Mutating a nanobody against a MarR family regulator

The surface this nanobody covers is a patchwork of helix, strand and loop, mixing acidic and polar side chains with small nonpolar ones and exposed backbone. It belongs to a DNA-binding MarR family transcriptional regulator from Alphaproteobacteria.

Target sequence: MAARKISALYDAALAPVGISVAQFAVLRTIEHRQPISLTDLAGRLDLDRSTMGRNVRVIEKIGLVATTKGDDQREAAVSLTDKGAALLARAIPLWESCQKDIESRLGPDRVAMIGELLPLL

Starting nanobody: QVQLVESGGGLVQAGGSLRLSCAASGSISSINYMGWYRQAPGKERELVAAIFLGTGYTYYADSVKGRFTISRDNAKNTVYLQMNSLKPEDTAVYYCAARLYGSTGYYWGQGTQVTVSS

Structure prediction before any mutation:
Amino acid sequence: MAARKISALYDAALAPVGISVAQFAVLRTIEHRQPISLTDLAGRLDLDRSTMGRNVRVIEKIGLVATTKGDDQREAAVSLTDKGAALLARAIPLWESCQKDIESRLGPDRVAMIGELLPLL
Amino acid sequence: QVQLVESGGGLVQAGGSLRLSCAASGSISSINYMGWYRQAPGKERELVAAIFLGTGYTYYADSVKGRFTISRDNAKNTVYLQMNSLKPEDTAVYYCAARLYGSTGYYWGQGTQVTVSS
């Protein structure tokens, strides 16, 4: 219940850039780890491979990521596009402002506990 | 089709500086991403800094923010990594990578060793 209410606050804060907090978490993980396989991405976000594949396809369809499919590498890997990097640059301060607002309401100890849950949403 | 050659690595004392270069050659007209990665023994390769050439957006890992700067010389198709205030934990093989617009893969250099002594 609290995690759903917190996710709604982040989703509202991210509305100007048109992504959910779940999509933001995916994009941030790709930013840090690109090129990253779907298997590794799923593991880092604690999702099964098929769910991660569907999430990535949605983000790819709107142009924020690209899948590198070199047959010589034998694995699909995900990277940010220029559009995805530009969107993240706009999204990060919105997310951070929301984070600070939540910290001021709950105190740092409660936010630390919730922060451990956000990559899972 | 694209070749990347890193240079500028070496041994340096903590607090020192190095400048890495990555020269691109071959079919380079469509490079739209270049990045520096590093790998220490027994560790995963990690992205250190990157530049998205279409937007000019730069990325830095938290561990190097404020100390490392990525830049590009468009005339020479060369990307640099200026590494200041080096720490022993920066010791690694540093790899340059590039991605072409419309390409499905990354091109990698062979790496250059950076060793930071205490």

Every structure and effect described here comes from a prediction model, not from measurement. Residues are numbered sequentially along each chain, without an antibody numbering scheme.

At the start, the binder's CDR2 lies against helical parts of the target, and CDR3 meets strand and loop residues. In the framework, Tyr37 hydrogen-bonds to the backbone of target Gln34, and Glu44 forms salt bridges with target Arg33 and Arg44. Each round mutates the working design, the best so far, and is compared with it.

Round 1 tries F52I+T55E+Y57F in CDR2. Phe52 packs against target Leu80 and Ala85, Thr55 rests on target Asp82, and Tyr57 hydrogen-bonds to target Glu31 while covering Ala85 and Ala89. The variant comes out far behind in the prediction, with no reliable pose. It loses a ring and a hydroxyl and brings an acid near Asp82, any of which could hurt.

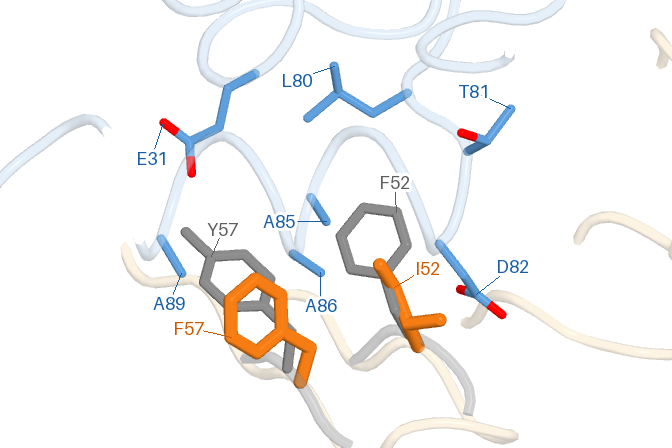
F52I and Y57F overlaid on the earlier pose near target Glu31, Leu80 and Ala85, with old side chains gray, new ones orange and target residues blue. Here and below, any dashes link polar atoms that lie close in one sampled model; only those that persist from model to model count as bonds in the text.

Round 2 is F52W+Y59D+Y106W. Besides Phe52, it replaces Tyr59, which touches target Glu31 and hydrogen-bonds to His32, and Tyr106, which touches target Pro35 and hydrogen-bonds to Ser79. The set is computed to be strongly unfavorable, and the model cannot place the binder with confidence. Repulsion between Asp59 and target Glu31 is one plausible cause.

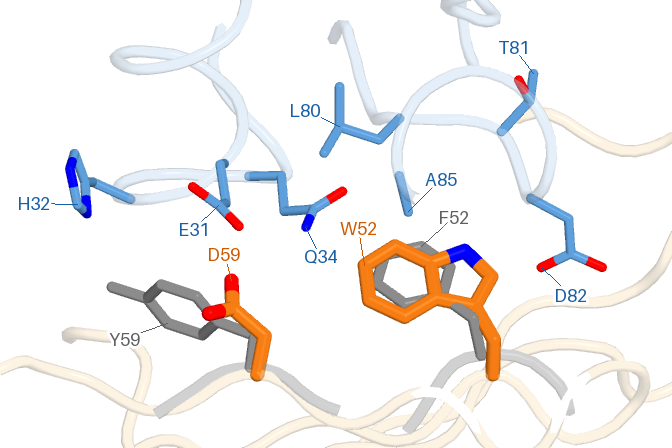
F52W and Y59D overlaid on the earlier pose, near target Glu31, His32 and Leu80.

In round 3, F52W+T55V+G105Y changes Phe52 on target Leu80 and Ala85, Thr55 on target Asp82, and Gly105, which grazes target Thr68. By the model, this variant is far more likely to bind, and it becomes the working design. Trp52 keeps the old packing, reaches target Gln34 and hydrogen-bonds to the Leu80 backbone, while Val55 and Tyr105 touch what their predecessors did. Binder Asn32 and Tyr33 gain hydrogen bonds to target Asp82 and Gln34, respectively. Tryptophan's indole offers an NH donor that phenylalanine lacks, a likely contribution, though the three mutations are not separated.

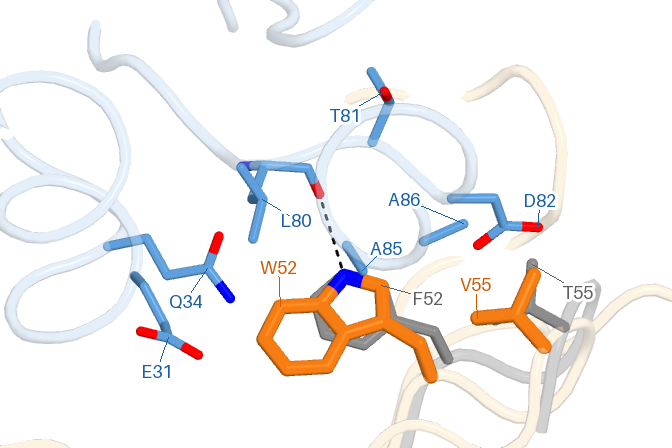
F52W and T55V beside target Gln34, Leu80, Asp82 and Ala85.

Round 4 applies Y33R+G54K. Tyr33, in CDR1, packs and hydrogen-bonds with target Gln34, and Gly54 only brushes target Asp82. The pair falls far behind in the prediction and has no dependable pose. Any attraction between lysine and Asp82 may be outweighed by losing the tyrosine.

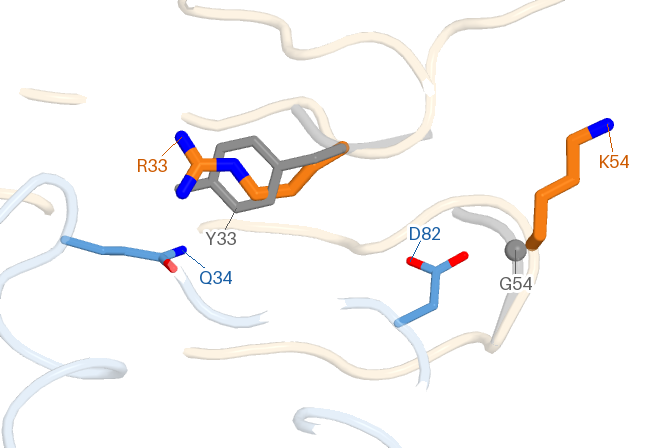
Y33R and G54K overlaid on the earlier pose, with target Gln34 and Asp82.

W52T+T104W, in round 5, replaces the indole on target Leu80 and a threonine that touches target Ala66 and hydrogen-bonds to Thr68. The model makes binding much less likely and leaves the placement uncertain. Threonine is probably too short to do the indole's work, and Trp104 may crowd the strand.

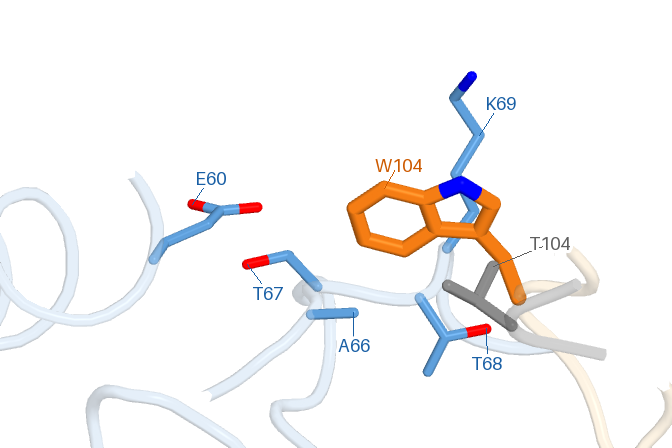
T104W overlaid on the earlier pose, near target Ala66, Thr67 and Thr68.

Round 6, Y59N+Y106D, exchanges the tyrosines on target Glu31 and His32 and on target Pro35 and Ser79. This is computed to be very unfavorable, with no settled pose. Short polar side chains presumably cover less surface than the rings.

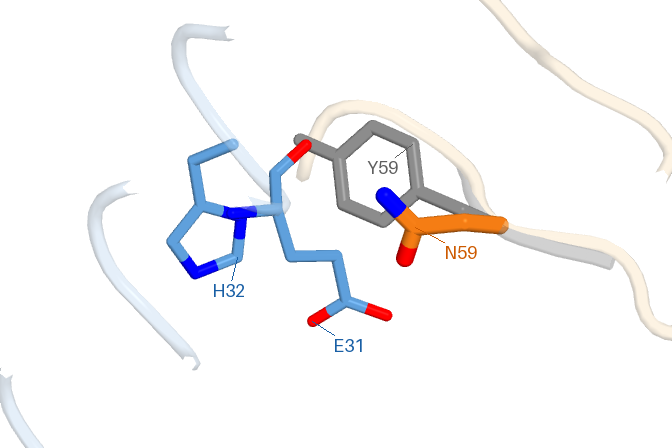
Y59N overlaid on the earlier pose, with target Glu31 and His32.

Round 7 combines Y33L+G54D+Y57L. Tyr33 and Tyr57 hydrogen-bond to target Gln34 and Glu31, respectively, and Gly54 sits near target Asp82. The result is much less likely to bind, by the model, which finds no convincing arrangement. Leucine side chains cannot make those bonds, and Asp54 may repel Asp82.

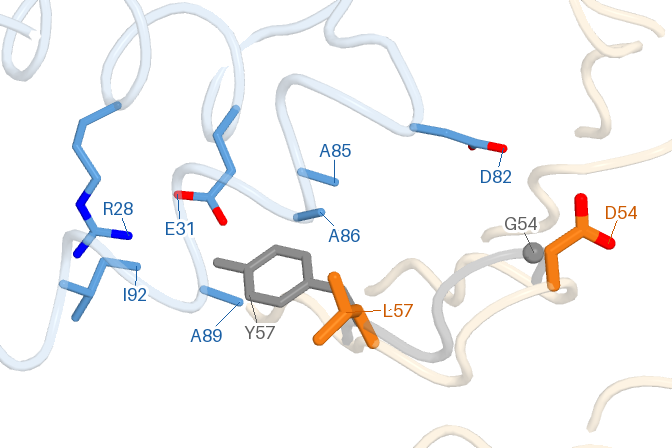
Y57L and G54D overlaid on the earlier pose, near target Glu31, Asp82 and Ala85.

In round 8, W52R+Y57W+Y59R alters the CDR2 aromatics that cover target Leu80, Ala85, Ala89, Glu31 and His32. The prediction puts it far behind, without a trustworthy pose. Positive charge might seem to suit the nearby acids, but here it apparently cannot make up for the altered ring packing.

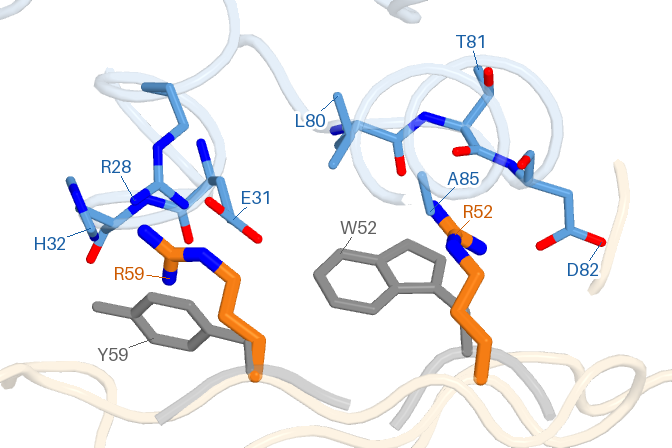
W52R and Y59R overlaid on the earlier pose, near target Glu31, His32 and Leu80.

Round 9 tests W52E+Y106W, at the residues hydrogen-bonded to the target's Leu80 backbone and Ser79. These mutations are computed to be strongly unfavorable, and the pose is doubtful. Glutamate likely fits poorly here, since it cannot donate to a backbone carbonyl and brings negative charge near target Asp82.

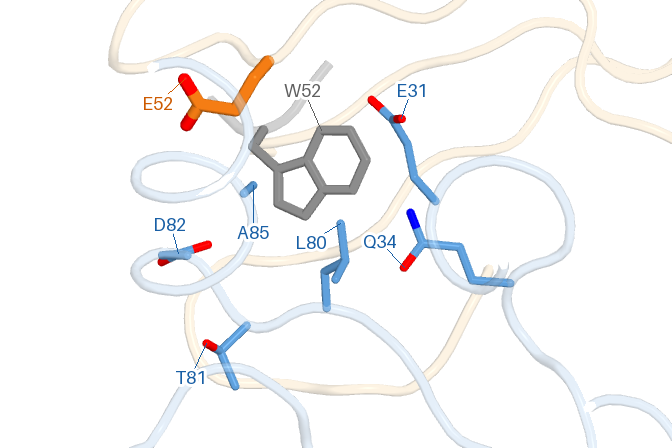
W52E among target Gln34, Leu80, Asp82 and Ala85.

Round 10 makes T104I+Y106P in CDR3, where Thr104 bonds to target Thr68 and Tyr106 to target Ser79. The variant trails by a wide margin in the prediction and is not confidently docked. Both hydroxyls disappear, and proline at 106 may distort the loop.

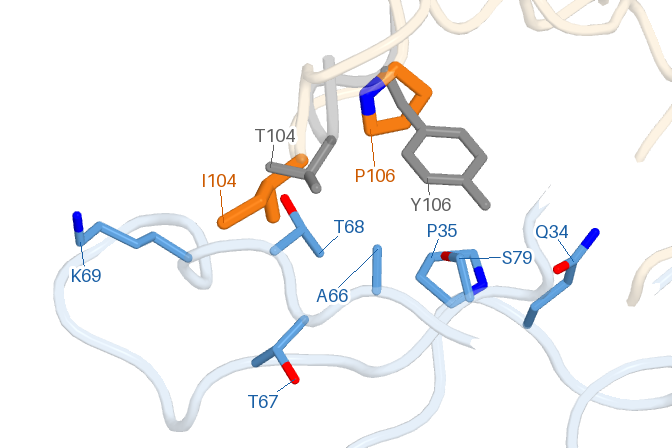
T104I and Y106P overlaid on the earlier pose, near target Pro35, Thr68 and Ser79.

Round 11 brings N32D+Y33F+R99M. Binder Asn32, Tyr33 and Arg99 hydrogen-bond to the target's Asp82, Gln34 and Leu80 backbone, in that order. Binding becomes far less likely by the model, with no clear pose. Shapes are roughly conserved, so the lost donors, or the new acid facing Asp82, are the natural suspects.

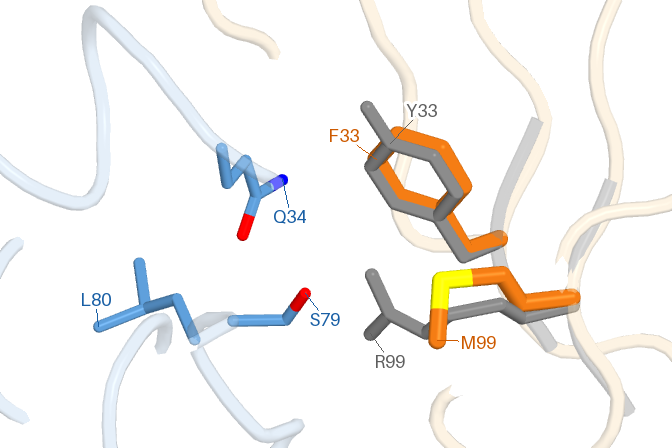
R99M and Y33F overlaid on the earlier pose, with target Gln34, Ser79 and Leu80.

With Y57F+T104Q, round 12 changes the residues hydrogen-bonded to target Glu31 and Thr68. The pair is computed to be highly unfavorable and yields no reliable complex. Phenylalanine keeps the ring but not the hydroxyl, suggesting that the Glu31 bond matters, although the longer Gln104 could also be responsible.

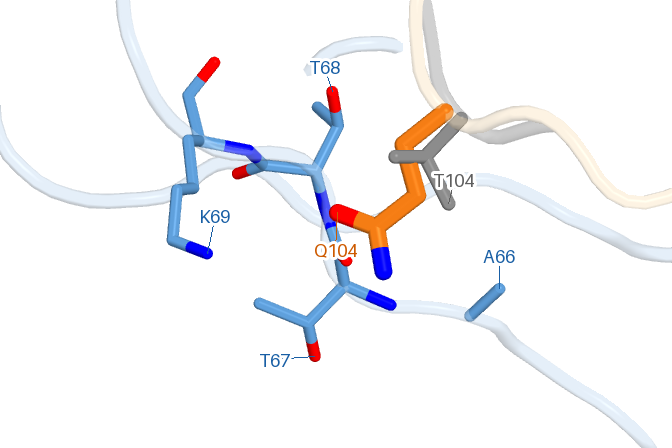
T104Q overlaid on the earlier pose, near target Ala66, Thr67 and Thr68.

Round 13, Y59S+Y106S, returns to the tyrosines on target His32 and Ser79. It comes out far behind in the prediction, its pose uncertain. Serine retains a hydroxyl but probably lacks the reach and packing surface to stand in at both sites.

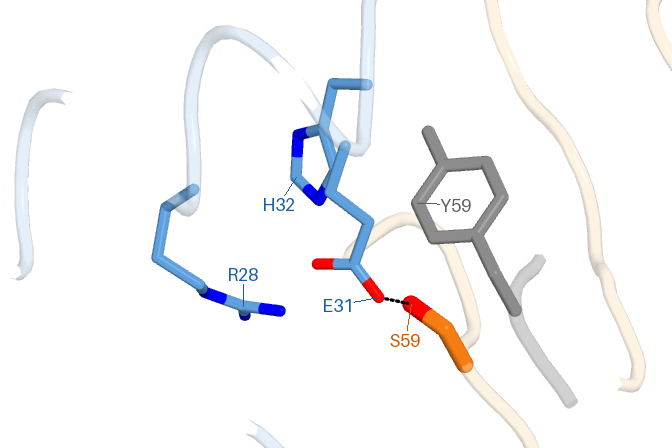
Y59S beside target Arg28, Glu31 and His32.

Round 14 is G54W+Y101N+Y106N. Gly54 and Tyr101 both skim target Asp82, while Tyr106 engages target Pro35 and Ser79. The prediction is about level, and the working design stays. Trp54 hardly touches Asp82, Asn101 has no stable contact, Asn106 only grazes Pro35, and binder Tyr33 loses its bond to target Gln34. The contacts do not explain why these losses are tolerated, but Tyr106 is evidently replaceable in this combination.

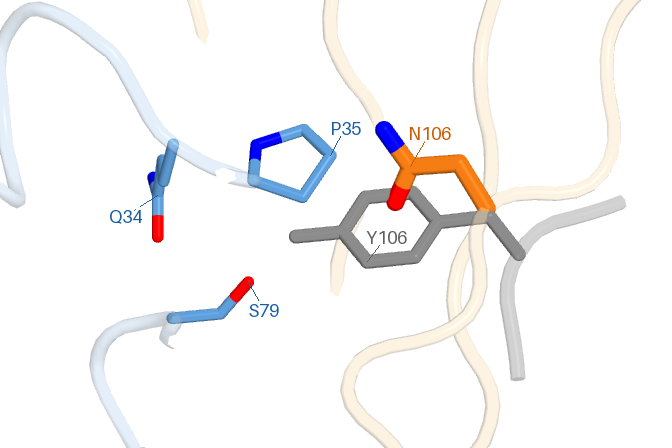
Y106N beside target Gln34, Pro35 and Ser79.

In round 15, Y101D+T104P replaces the tyrosine skimming target Asp82 and the threonine on target Ala66 and Thr68. The pair comes out ahead in the prediction and is carried forward. Asp101 makes no lasting contact, but Pro104 packs along target Ala66, Thr67 and Thr68, and binder Tyr105 now lies on Thr68 and hydrogen-bonds to the target's Lys69 backbone. Proline may hold the loop in a shape that seats its neighbor, though Y101D could contribute too.

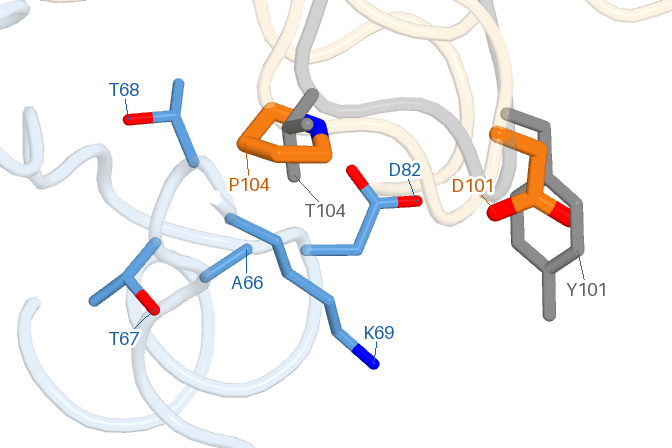
T104P and Y101D, with target Ala66, Thr67, Thr68, Lys69 and Asp82.

Round 16 tries Y59W+P104D+Y106R, changing that proline and the tyrosines on target His32 and Ser79. The model rates it much less likely to bind and offers no secure pose. Aspartate may undo the proline's fit, but the other two mutations cloud the cause.

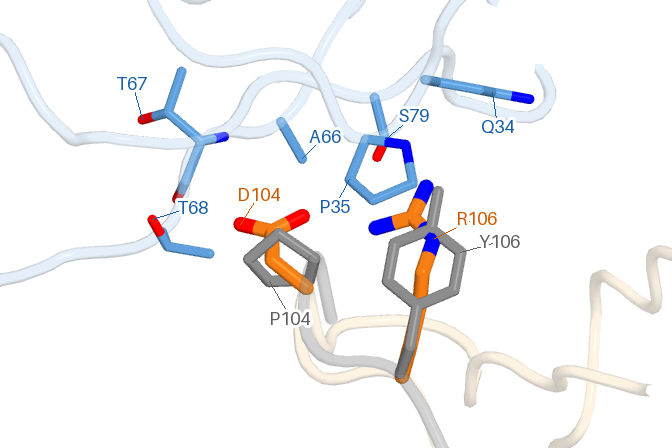
P104D and Y106R overlaid on the earlier pose, near target Pro35, Thr68 and Ser79.

Round 17, Y33V+Y59T, replaces the rings on target Gln34 and on target Glu31 and His32. It is computed to be strongly unfavorable. Thr59 hydrogen-bonds to Glu31 and binder Leu47 meets His32, but Val33 has no steady contact. Binder Val55 and Tyr106 also lose target Asp82 and Ser79, respectively, suggesting that smaller side chains let the whole binder shift.

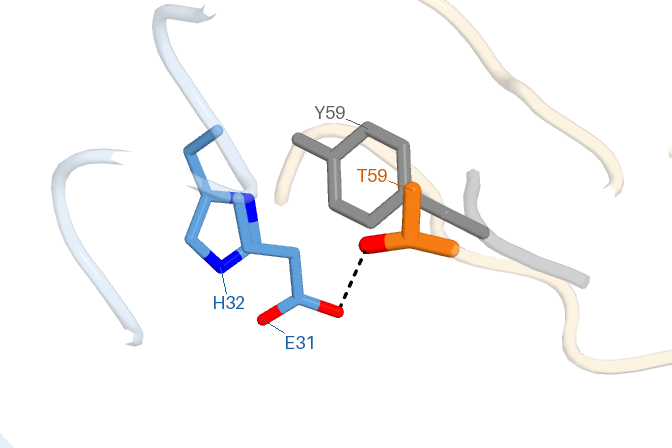
Y59T beside target Glu31 and His32.

Round 18 introduces N32G+G54R. Binder Asn32 hydrogen-bonds to target Asp82, which Gly54 only brushes. This variant is more likely to bind, by the model, and becomes the working design. Gly32 gives up the bond, while Arg54 packs against Asp82. Opposite charges may help, although no salt bridge is seen and glycine's flexibility could also matter. Lysine at 54 accompanied a large loss in round 4, but there Tyr33 was replaced too.

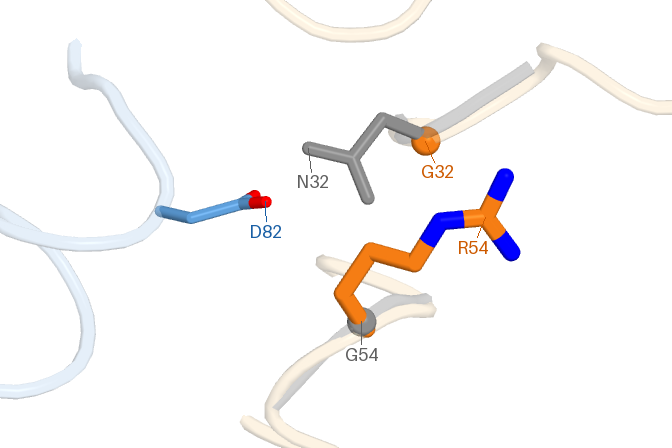
N32G and G54R around target Asp82.

Round 19 applies G32N+W52R, to the glycine near target Asp82 and the tryptophan on target Leu80 and Ala85. The variant finishes far behind in the prediction. Yet Asn32 regains its bond, and Arg52 keeps the Leu80 and Ala85 contacts while forming a salt bridge with Asp82. Binder Tyr57 and Tyr59 also gain contacts, but Tyr33 leaves target Gln34 and Arg54 leaves Asp82. Arg52 may compete with Arg54 and support its neighbors less well than the indole, so a new salt bridge need not be a net gain.

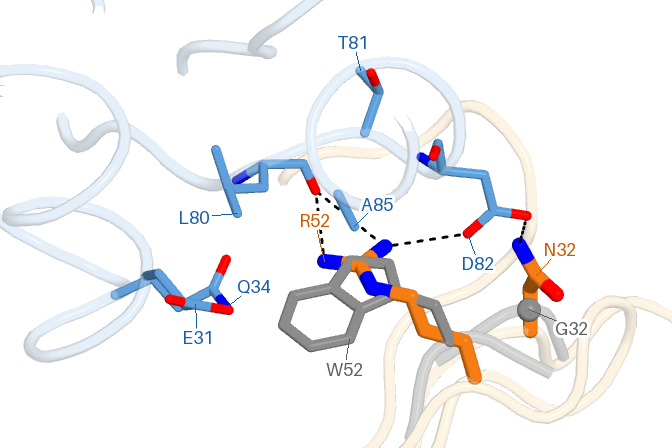
W52R and G32N near target Gln34, Leu80, Asp82 and Ala85.

The best design overall is that of round 18, carrying N32G+F52W+G54R+T55V+Y101D+T104P+G105Y. It is far ahead of the start in the prediction, with a confidently modelled interface.

Final nanobody: QVQLVESGGGLVQAGGSLRLSCAASGSISSIGYMGWYRQAPGKERELVAAIWLRVGYTYYADSVKGRFTISRDNAKNTVYLQMNSLKPEDTAVYYCAARLDGSPYYYWGQGTQVTVSS

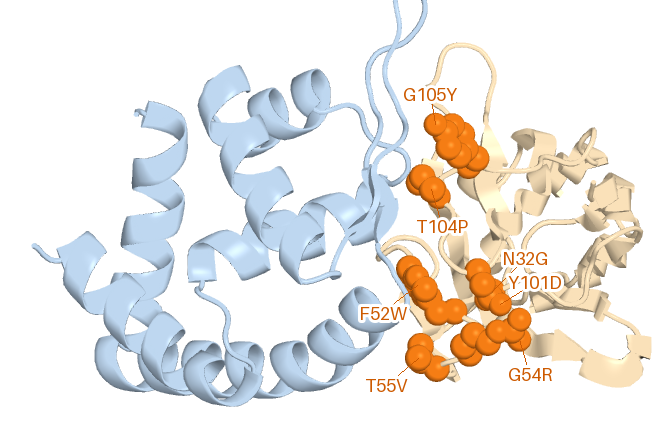
The final complex, with the target pale blue, the binder pale orange and side chains that differ from the start as orange spheres.

For this target, the predictions favor aromatic side chains that both pack and donate hydrogen bonds: Trp52 on target Leu80 and Ala85, Tyr57 on target Glu31 and the helix alanines, and Tyr33 on target Gln34. They also favor Tyr59 over target His32, and Pro104 with Tyr105 along the target's Ala66 to Lys69. Arg99 retains its bond to the target's Leu80 backbone, and Tyr106 its bond to Ser79, though the latter seems more negotiable. Framework Tyr37 and Glu44 contact the target but are never varied.

Near target Asp82, the favored combination is Arg54 and Val55 with Gly32. Acids at binder positions 32, 52, 54, 55 or 59 appear only in variants predicted to be far worse, and even the retained Asp101 lies close to the like charge of Asp82. Because mutations always come in groups, these preferences are inferences. The predictions argue most consistently against trading the rings at 33, 52, 57 and 59 for small or charged side chains.